Side-chain edits in a minibinder against a DUF4442 domain-containing protein

The target was a DUF4442 domain-containing protein from Alphaproteobacteria.

Target sequence: MVYDMIRQQMVGSLPFVRHCGIDLVSIGDGTAEARVTDRAEVKNHIGTPHAGVIFTLAETASGGAMAGAMAPVLASIRPVAAQATIQYLTVAKGDLRAVARTGRSGADLRAELESSGKVRFPVEVEILDGADQAVSKMVVEWYVSPKRS

Starting binder sequence: GNYVLYDLDEVRALAAQAPLSPAARDAVASKLLQLLLGIEDQINGVAASDMSEEEKKEAEKALNANFEAIKGLWNANVKNFFGYDEDEEDEYQ

The two are predicted to dock like this:
Amino acid sequence: MVYDMIRQQMVGSLPFVRHCGIDLVSIGDGTAEARVTDRAEVKNHIGTPHAGVIFTLAETASGGAMAGAMAPVLASIRPVAAQATIQYLTVAKGDLRAVARTGRSGADLRAELESSGKVRFPVEVEILDGADQAVSKMVVEWYVSPKRS
Amino acid sequence: GNYVLYDLDEVRALAAQAPLSPAARDAVASKLLQLLLGIEDQINGVAASDMSEEEKKEAEKALNANFEAIKGLWNANVKNFFGYDEDEEDEYQ
Repeated sequence: MVYDMIRQQMVGSLPFVRHCGIDLVSIGDGTAEARVTDRAEVKNHIGTPHAGVIFTLAETASGGAMAGAMAPVLASIRPVAAQATIQYLTVAKGDLRAVARTGRSGADLRAELESSGKVRFPVEVEILDGADQAVSKMVVEWYVSPKRS
Repeated sequence: GNYVLYDLDEVRALAAQAPLSPAARDAVASKLLQLLLGIEDQINGVAASDMSEEEKKEAEKALNANFEAIKGLWNANVKNFFGYDEDEEDEYQ
């Protein structure tokens, strides 16, 4: 219920992600999944998914996981994706999905935000093909602090 | 079991504070989201309780009506905060 409300609002605010054909399909407490369908517009010159689309897919999922972890305070925070590191492990084929996890619970992260005035945490993302083989992995370092004023 | 319905006149009065300042808007959006999460927890608690089936149906109907009314108020305020520029900037830094 509430996580799907957050998901719908995020999708409505991400025209570049939609232009790439990326769907943010689910959000939970520190989790999210995004998907992209195999099609010509997301391929590089050799017929495999463009590395930039894989990056965008994973980054989108990481933002969903962060938003889910921060759900009760989402309107009051300023989240920043400070760094992302991606590994392209094998040649990607077909439809892809990115599965993101904060690792720490949203409650734990929010408790640190409240006590310390900020929280810094990694979000881990696996990018999987139709056989659930990991074709890439990403880690995004998120910094979350309260909005000013 | 017991459950709590939020007084919709009070919630609407709270939501009416959102235009007063950016800080009021943020506080209203966060508070409404917290109320929605609390109602969802109550719905789950009713489902898992030892209330009669008739009592569960009545409670779930009341809680869902309360949820939907407050969701409408949240969508108006959250849409303002998830405006095009703010969400995109936060994700692409």

Nothing was measured at the bench; all structures and effects on binding were computed predictions.

1. Tyr92→Arg replaced a binder loop residue that had no steady contact with the target. The predicted association was on par with that of the reference, meaning the best design so far, here the starting binder. Arg92 found no lasting partner either, although the binder's pose shifted. The edit was not kept.

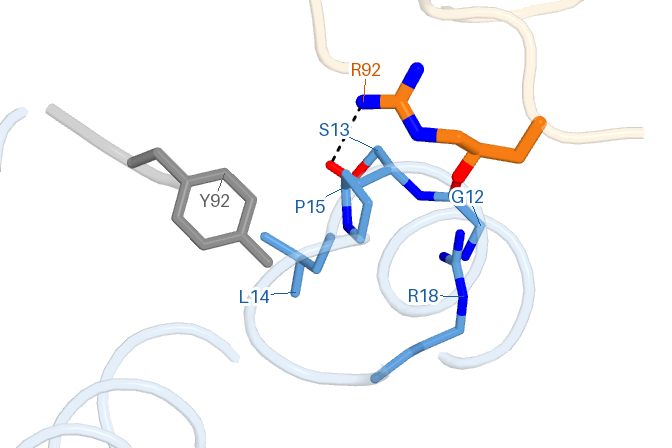
Tyr92→Arg with the old binder overlaid on the new pose, showing the old side chain in gray, the new one in orange, and target Gly12, Ser13, Leu14, Pro15 and Arg18 in blue. In every panel, a dashed line is a polar contact in that particular model; the description keeps to bonds found in a majority of the models.

2. Phe82→Val + Asp87→Leu changed two loop residues: Phe82 lay against target Gln9 and Leu74, while Asp87 had no regular partner. The binder was predicted to bind as before, and the reference stood. In a shifted pose, Val82 kept only target Leu74, Leu87 met target Val80 and Tyr143, and nearby binder glutamates reached target Arg78 and Arg148. These gains may have offset the loss of the aromatic ring.

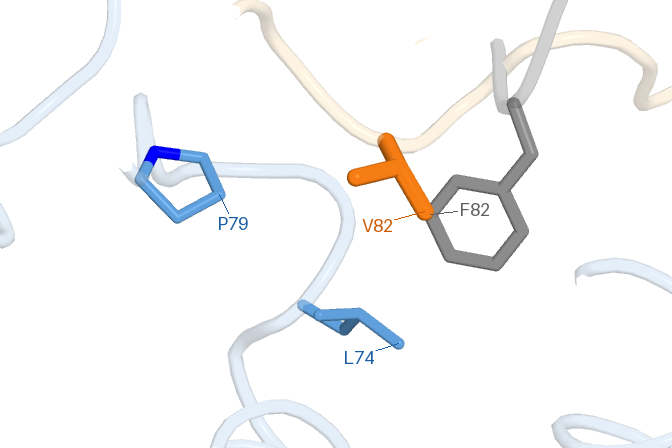
Phe82→Val beside target Leu74 and Pro79, with the old binder overlaid on the new pose.

3. Ser30→Trp altered a residue of the binder's second helix that hydrogen-bonded to target Ser76. Predicted binding was greatly diminished in this mutant, which was set aside. It could not be placed on the target with confidence, so its contacts were unknown. The bulky indole probably did not fit where a small hydroxyl had approached the target closely.

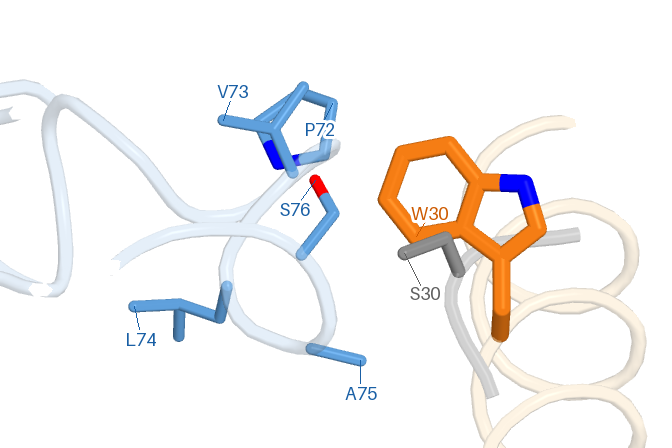
Ser30→Trp with target residues Pro72 to Ser76.

4. Ser30→Thr changed the same partner of target Ser76. Modelled binding improved, and this design became the reference. Thr30 retained the hydrogen bond, so the contacts alone did not explain the gain. Its extra methyl group may have helped hold the hydroxyl in a useful orientation while adding little bulk.

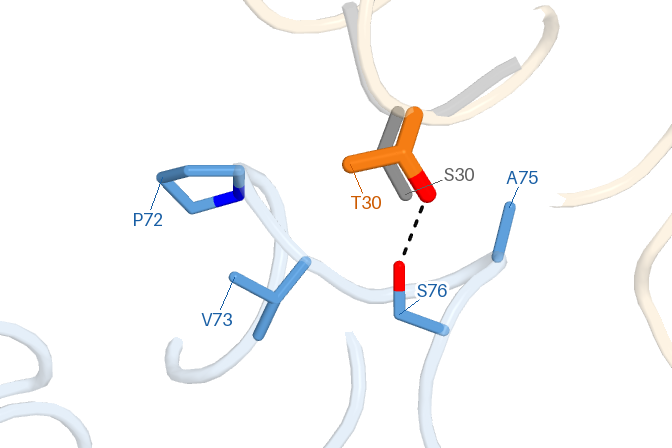
Ser30→Thr with target Pro72, Val73, Ala75 and Ser76.

5. Asp26→Arg + Phe81→Leu replaced a second-helix residue salt-bridged to target Lys147 and a loop residue resting on target Gln9, Leu74 and Ala75. With both in place, the binder was predicted to outbind the reference, and both were carried forward. Arg26 lay along target Lys147 and hydrogen-bonded to the backbone of target Arg148. Leu81 kept the ring's partners and added a hydrogen bond from its backbone to target Gln9. Binder Phe82, Asp87 and Glu88 gained contacts with target Ile6, Arg148 and Lys147, respectively. Better seating of the loop may have outweighed the lost salt bridge, though neither edit could be credited alone.

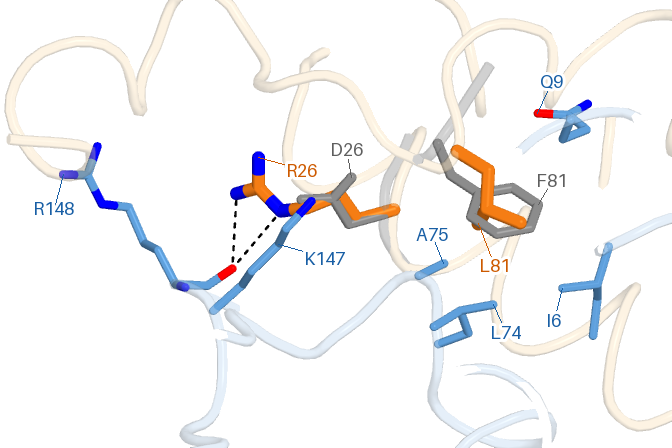
Asp26→Arg + Phe81→Leu with target Ile6, Gln9, Leu74, Ala75, Lys147 and Arg148.

6. Glu40→Asp shortened a second-helix side chain that touched target Met1 and hydrogen-bonded to the backbone of target Met1 and Val2. The computed consequence was greatly weakened binding, and Glu40 stayed. Asp40 made the same contacts, but binder Ile43 lost target Met1, binder Phe82 lost target Ala67, and the backbone of binder Val78 lost its hydrogen bond to target Gln9. Reaching the same partners with a shorter side chain plausibly pulled the rest of the interface out of register.

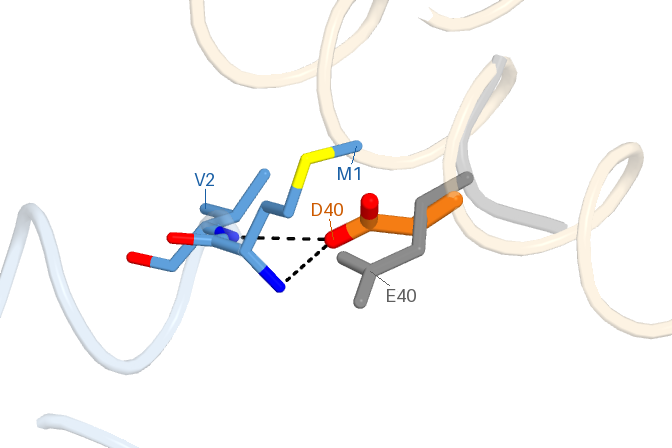
Glu40→Asp with target Met1 and Val2.

7. Arg26→Gln + Gly83→Glu changed the arginine that engaged target Lys147 and Arg148, and a loop glycine that grazed that lysine. For this binder, predicted association was disfavored relative to the reference, and neither edit was kept. Gln26 touched target Ser76 and Lys147 but lacked the bond to target Arg148, and Glu83 had no stable partner. Binder Thr30, Asp87 and Glu91 also lost their polar links to target Ser76, Arg148 and Arg78. Losing either arginine's reach or glycine's flexibility could have loosened this network.

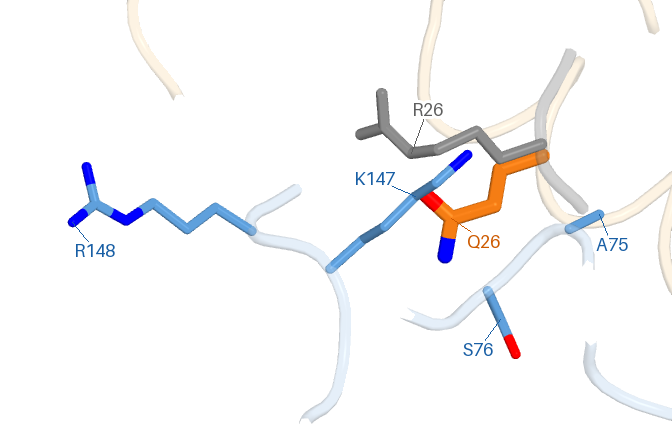
Arg26→Gln with target Ala75, Ser76, Lys147 and Arg148.

8. Lys71→Ile edited a third-helix residue that leaned on target Met5. The binder was now expected to bind less readily, so Lys71 remained. Ile71 still met that methionine, and binder Glu40 gained packing against target Val2, but binder Ile43, Phe67 and Val78 lost contacts with target Met1, Met5 and Gln9, respectively. Lysine's flexible, unbranched stem may have accommodated the surrounding packing better.

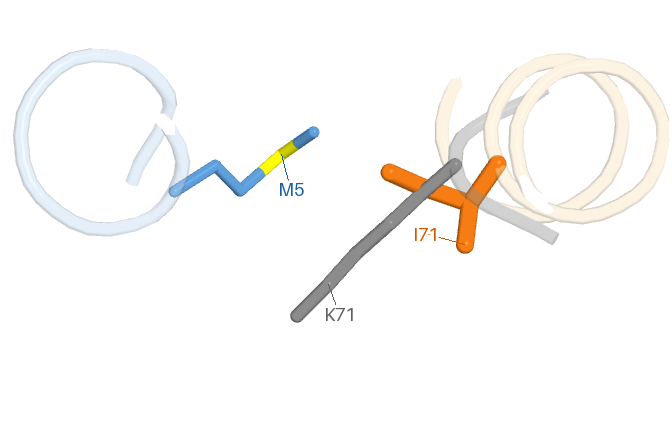
Lys71→Ile with target Met5.

9. Glu91→Asp shortened a loop residue salt-bridged to target Arg78 and Arg148. Predicted binding was preserved, and the reference was unchanged. Asp91 held both bridges, which suggested that this loop could adjust to a shorter acid more easily than the helix at binder position 40.

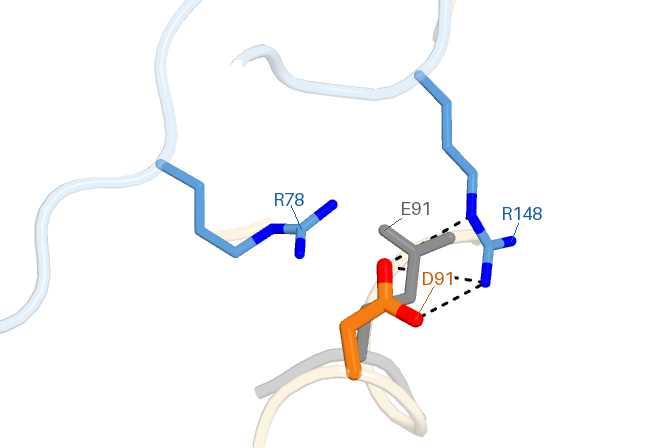
Glu91→Asp with target Arg78 and Arg148.

10. Gln34→Asn + Lys79→Arg altered a second-helix residue that lay on target Pro72 and hydrogen-bonded to its backbone, and a loop residue that brushed target Gln9. Computed binding deteriorated, and the pair was dropped. Asn34 kept both interactions, while Arg79 made no steady contact. Binder Leu33 gained target Val2, but binder Leu37 lost target Ala71. The shorter amide may have displaced the helix, although the edits were not tested separately.

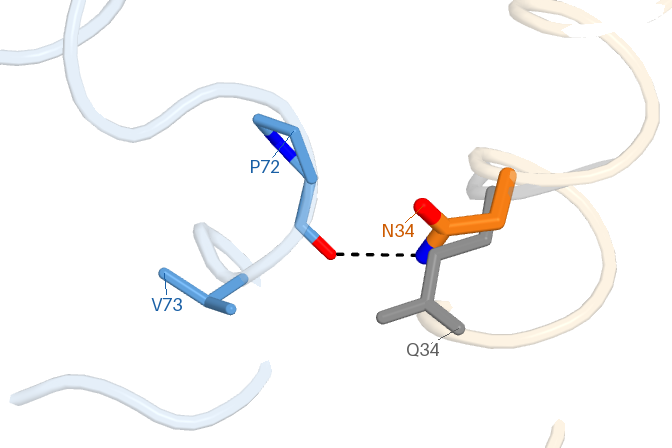
Gln34→Asn with target Pro72 and Val73.

11. Trp74→Phe + Tyr92→Phe changed a third-helix ring set against target Met5 and a loop ring in marginal contact with target Arg78. In the prediction the binder appeared to match the reference, which was retained. Phe74 still covered the methionine, and Phe92 had no persistent partner. A smaller aromatic ring seemed sufficient at position 74.

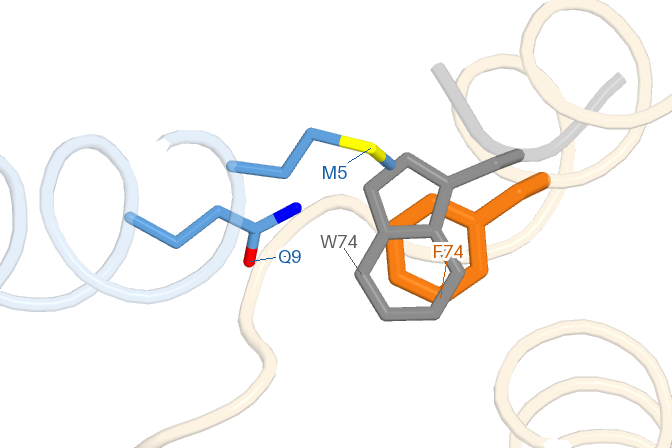
Trp74→Phe with target Met5 and Gln9.

12. Gln34→Phe + Glu88→Tyr replaced the amide bonded to the backbone of target Pro72 and a loop acid paired with target Lys147. The predicted consequence was much weaker binding, and both edits were discarded. Phe34 touched the proline but could not hydrogen-bond to it, and Tyr88 made no lasting contact. Backbone hydrogen bonds from binder Val78 and Asp87 to target Gln9 and Arg148 also disappeared. The lost polar interactions were the likely cause, with each edit's share unknown.

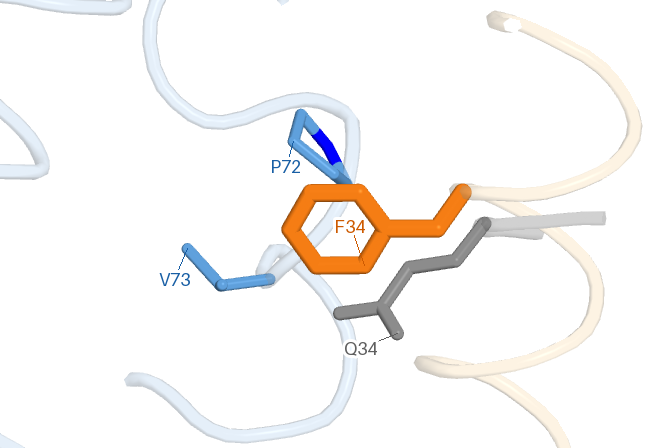
Gln34→Phe with target Pro72 and Val73.

13. Asn80→Thr changed a loop residue that only skimmed target Gln9. Modelled association was disfavored relative to the reference, so Asn80 stayed. Thr80 was equally peripheral, but contacts moved around it. Binder Lys79 took over from Val78 in bonding to target Gln9, and binder Asp90 and Tyr92 gained partners, while binder Phe67 and Phe82 lost target Met5 and Ile6. The branched threonine may have reshaped the loop at the expense of hydrophobic packing.

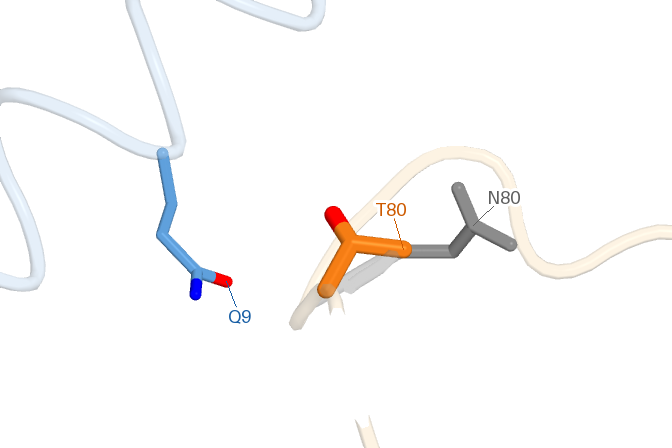
Asn80→Thr with target Gln9.

14. Ala29→Leu + Leu37→Met edited the second helix, where Ala29 just reached target Ala75 and Leu37 sat against target Val2, Ala71 and Pro72. The binder was predicted to bind more readily and became the reference. Both new residues kept their predecessors' contacts. Binder Leu33 and Val78 gained packing against target Val2 and Gln9, while binder Val78 and Leu81 lost their backbone bonds to that glutamine and binder Phe82 lost target Ile6. Flexible methionine may have eased the fit, but the mixed changes neither explained the gain nor singled out an edit.

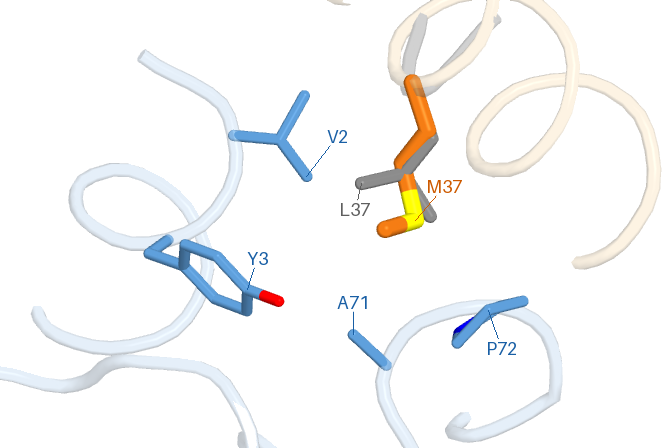
Leu37→Met with target Val2, Tyr3, Ala71 and Pro72.

15. Met37→Gln + Glu40→Leu replaced the methionine lying on target Val2, Ala71 and Pro72 and the glutamate holding the backbone of target Met1 and Val2. The mutant's predicted binding was sharply diminished, and the reference stood. Both new side chains made only glancing contact. Binder Gln34 lost its hydrogen bond, Ile43 its packing and Glu88 its salt bridge, although binder Asn80 and Asp85 gained links to target Lys147. The pair probably removed a hydrophobic contact and a polar anchor at once.

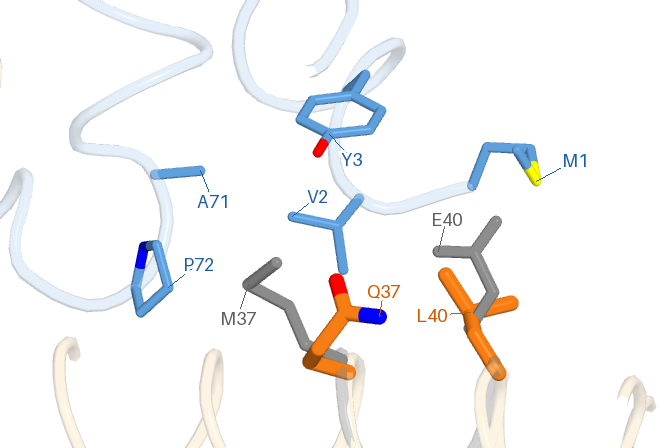
Met37→Gln + Glu40→Leu with target Met1, Val2, Tyr3, Ala71 and Pro72.

Design 14 ranked highest and was predicted to bind far better than the starting binder, with a confidently modelled interface. It carried Asp26→Arg + Ala29→Leu + Ser30→Thr + Leu37→Met + Phe81→Leu.

Final binder sequence: GNYVLYDLDEVRALAAQAPLSPAARRAVLTKLLQLLMGIEDQINGVAASDMSEEEKKEAEKALNANFEAIKGLWNANVKNLFGYDEDEEDEYQ

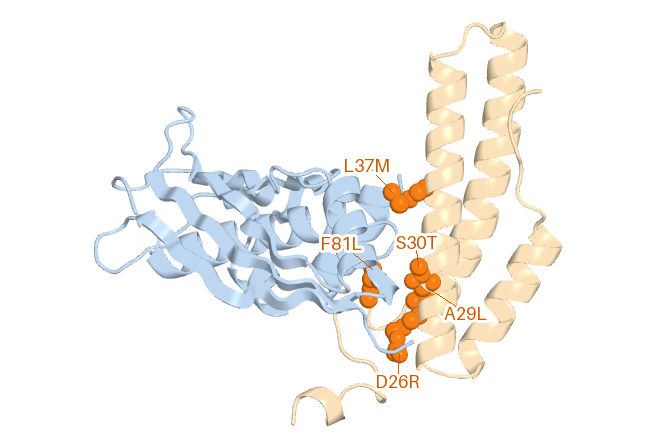
The whole final complex, with the target pale blue, the binder pale orange and the side chains that differ from the start as orange spheres.

The predictions favored a binder that covered target Met1, Val2, Met5, Ala71 and Pro72 with nonpolar helical surface. Binder Leu33, Leu36, Met37, Ile43 and Phe67 supplied it, along with tryptophan or phenylalanine at 74 and lysine rather than isoleucine at 71. Binder Leu81 and Phe82 extended the packing to target Gln9 and Leu74.

Around this patch, the predictions favored polar side chains of suitable length: binder Glu40 for the backbone of target Met1 and Val2, Gln34 for the backbone of target Pro72, and Thr30 for target Ser76. The target's basic Arg78, Lys147 and Arg148 were best met by binder Arg26, Glu88 and either acid at 91, while binder position 92 tolerated change. The predictions argued against a bulky ring at binder position 30, a shorter acid at 40 and threonine at 80. On the evidence of paired edits only, they also argued against glutamine at 26 or 37, a shorter or aromatic residue at 34, and removal of the acid at 40 or 88.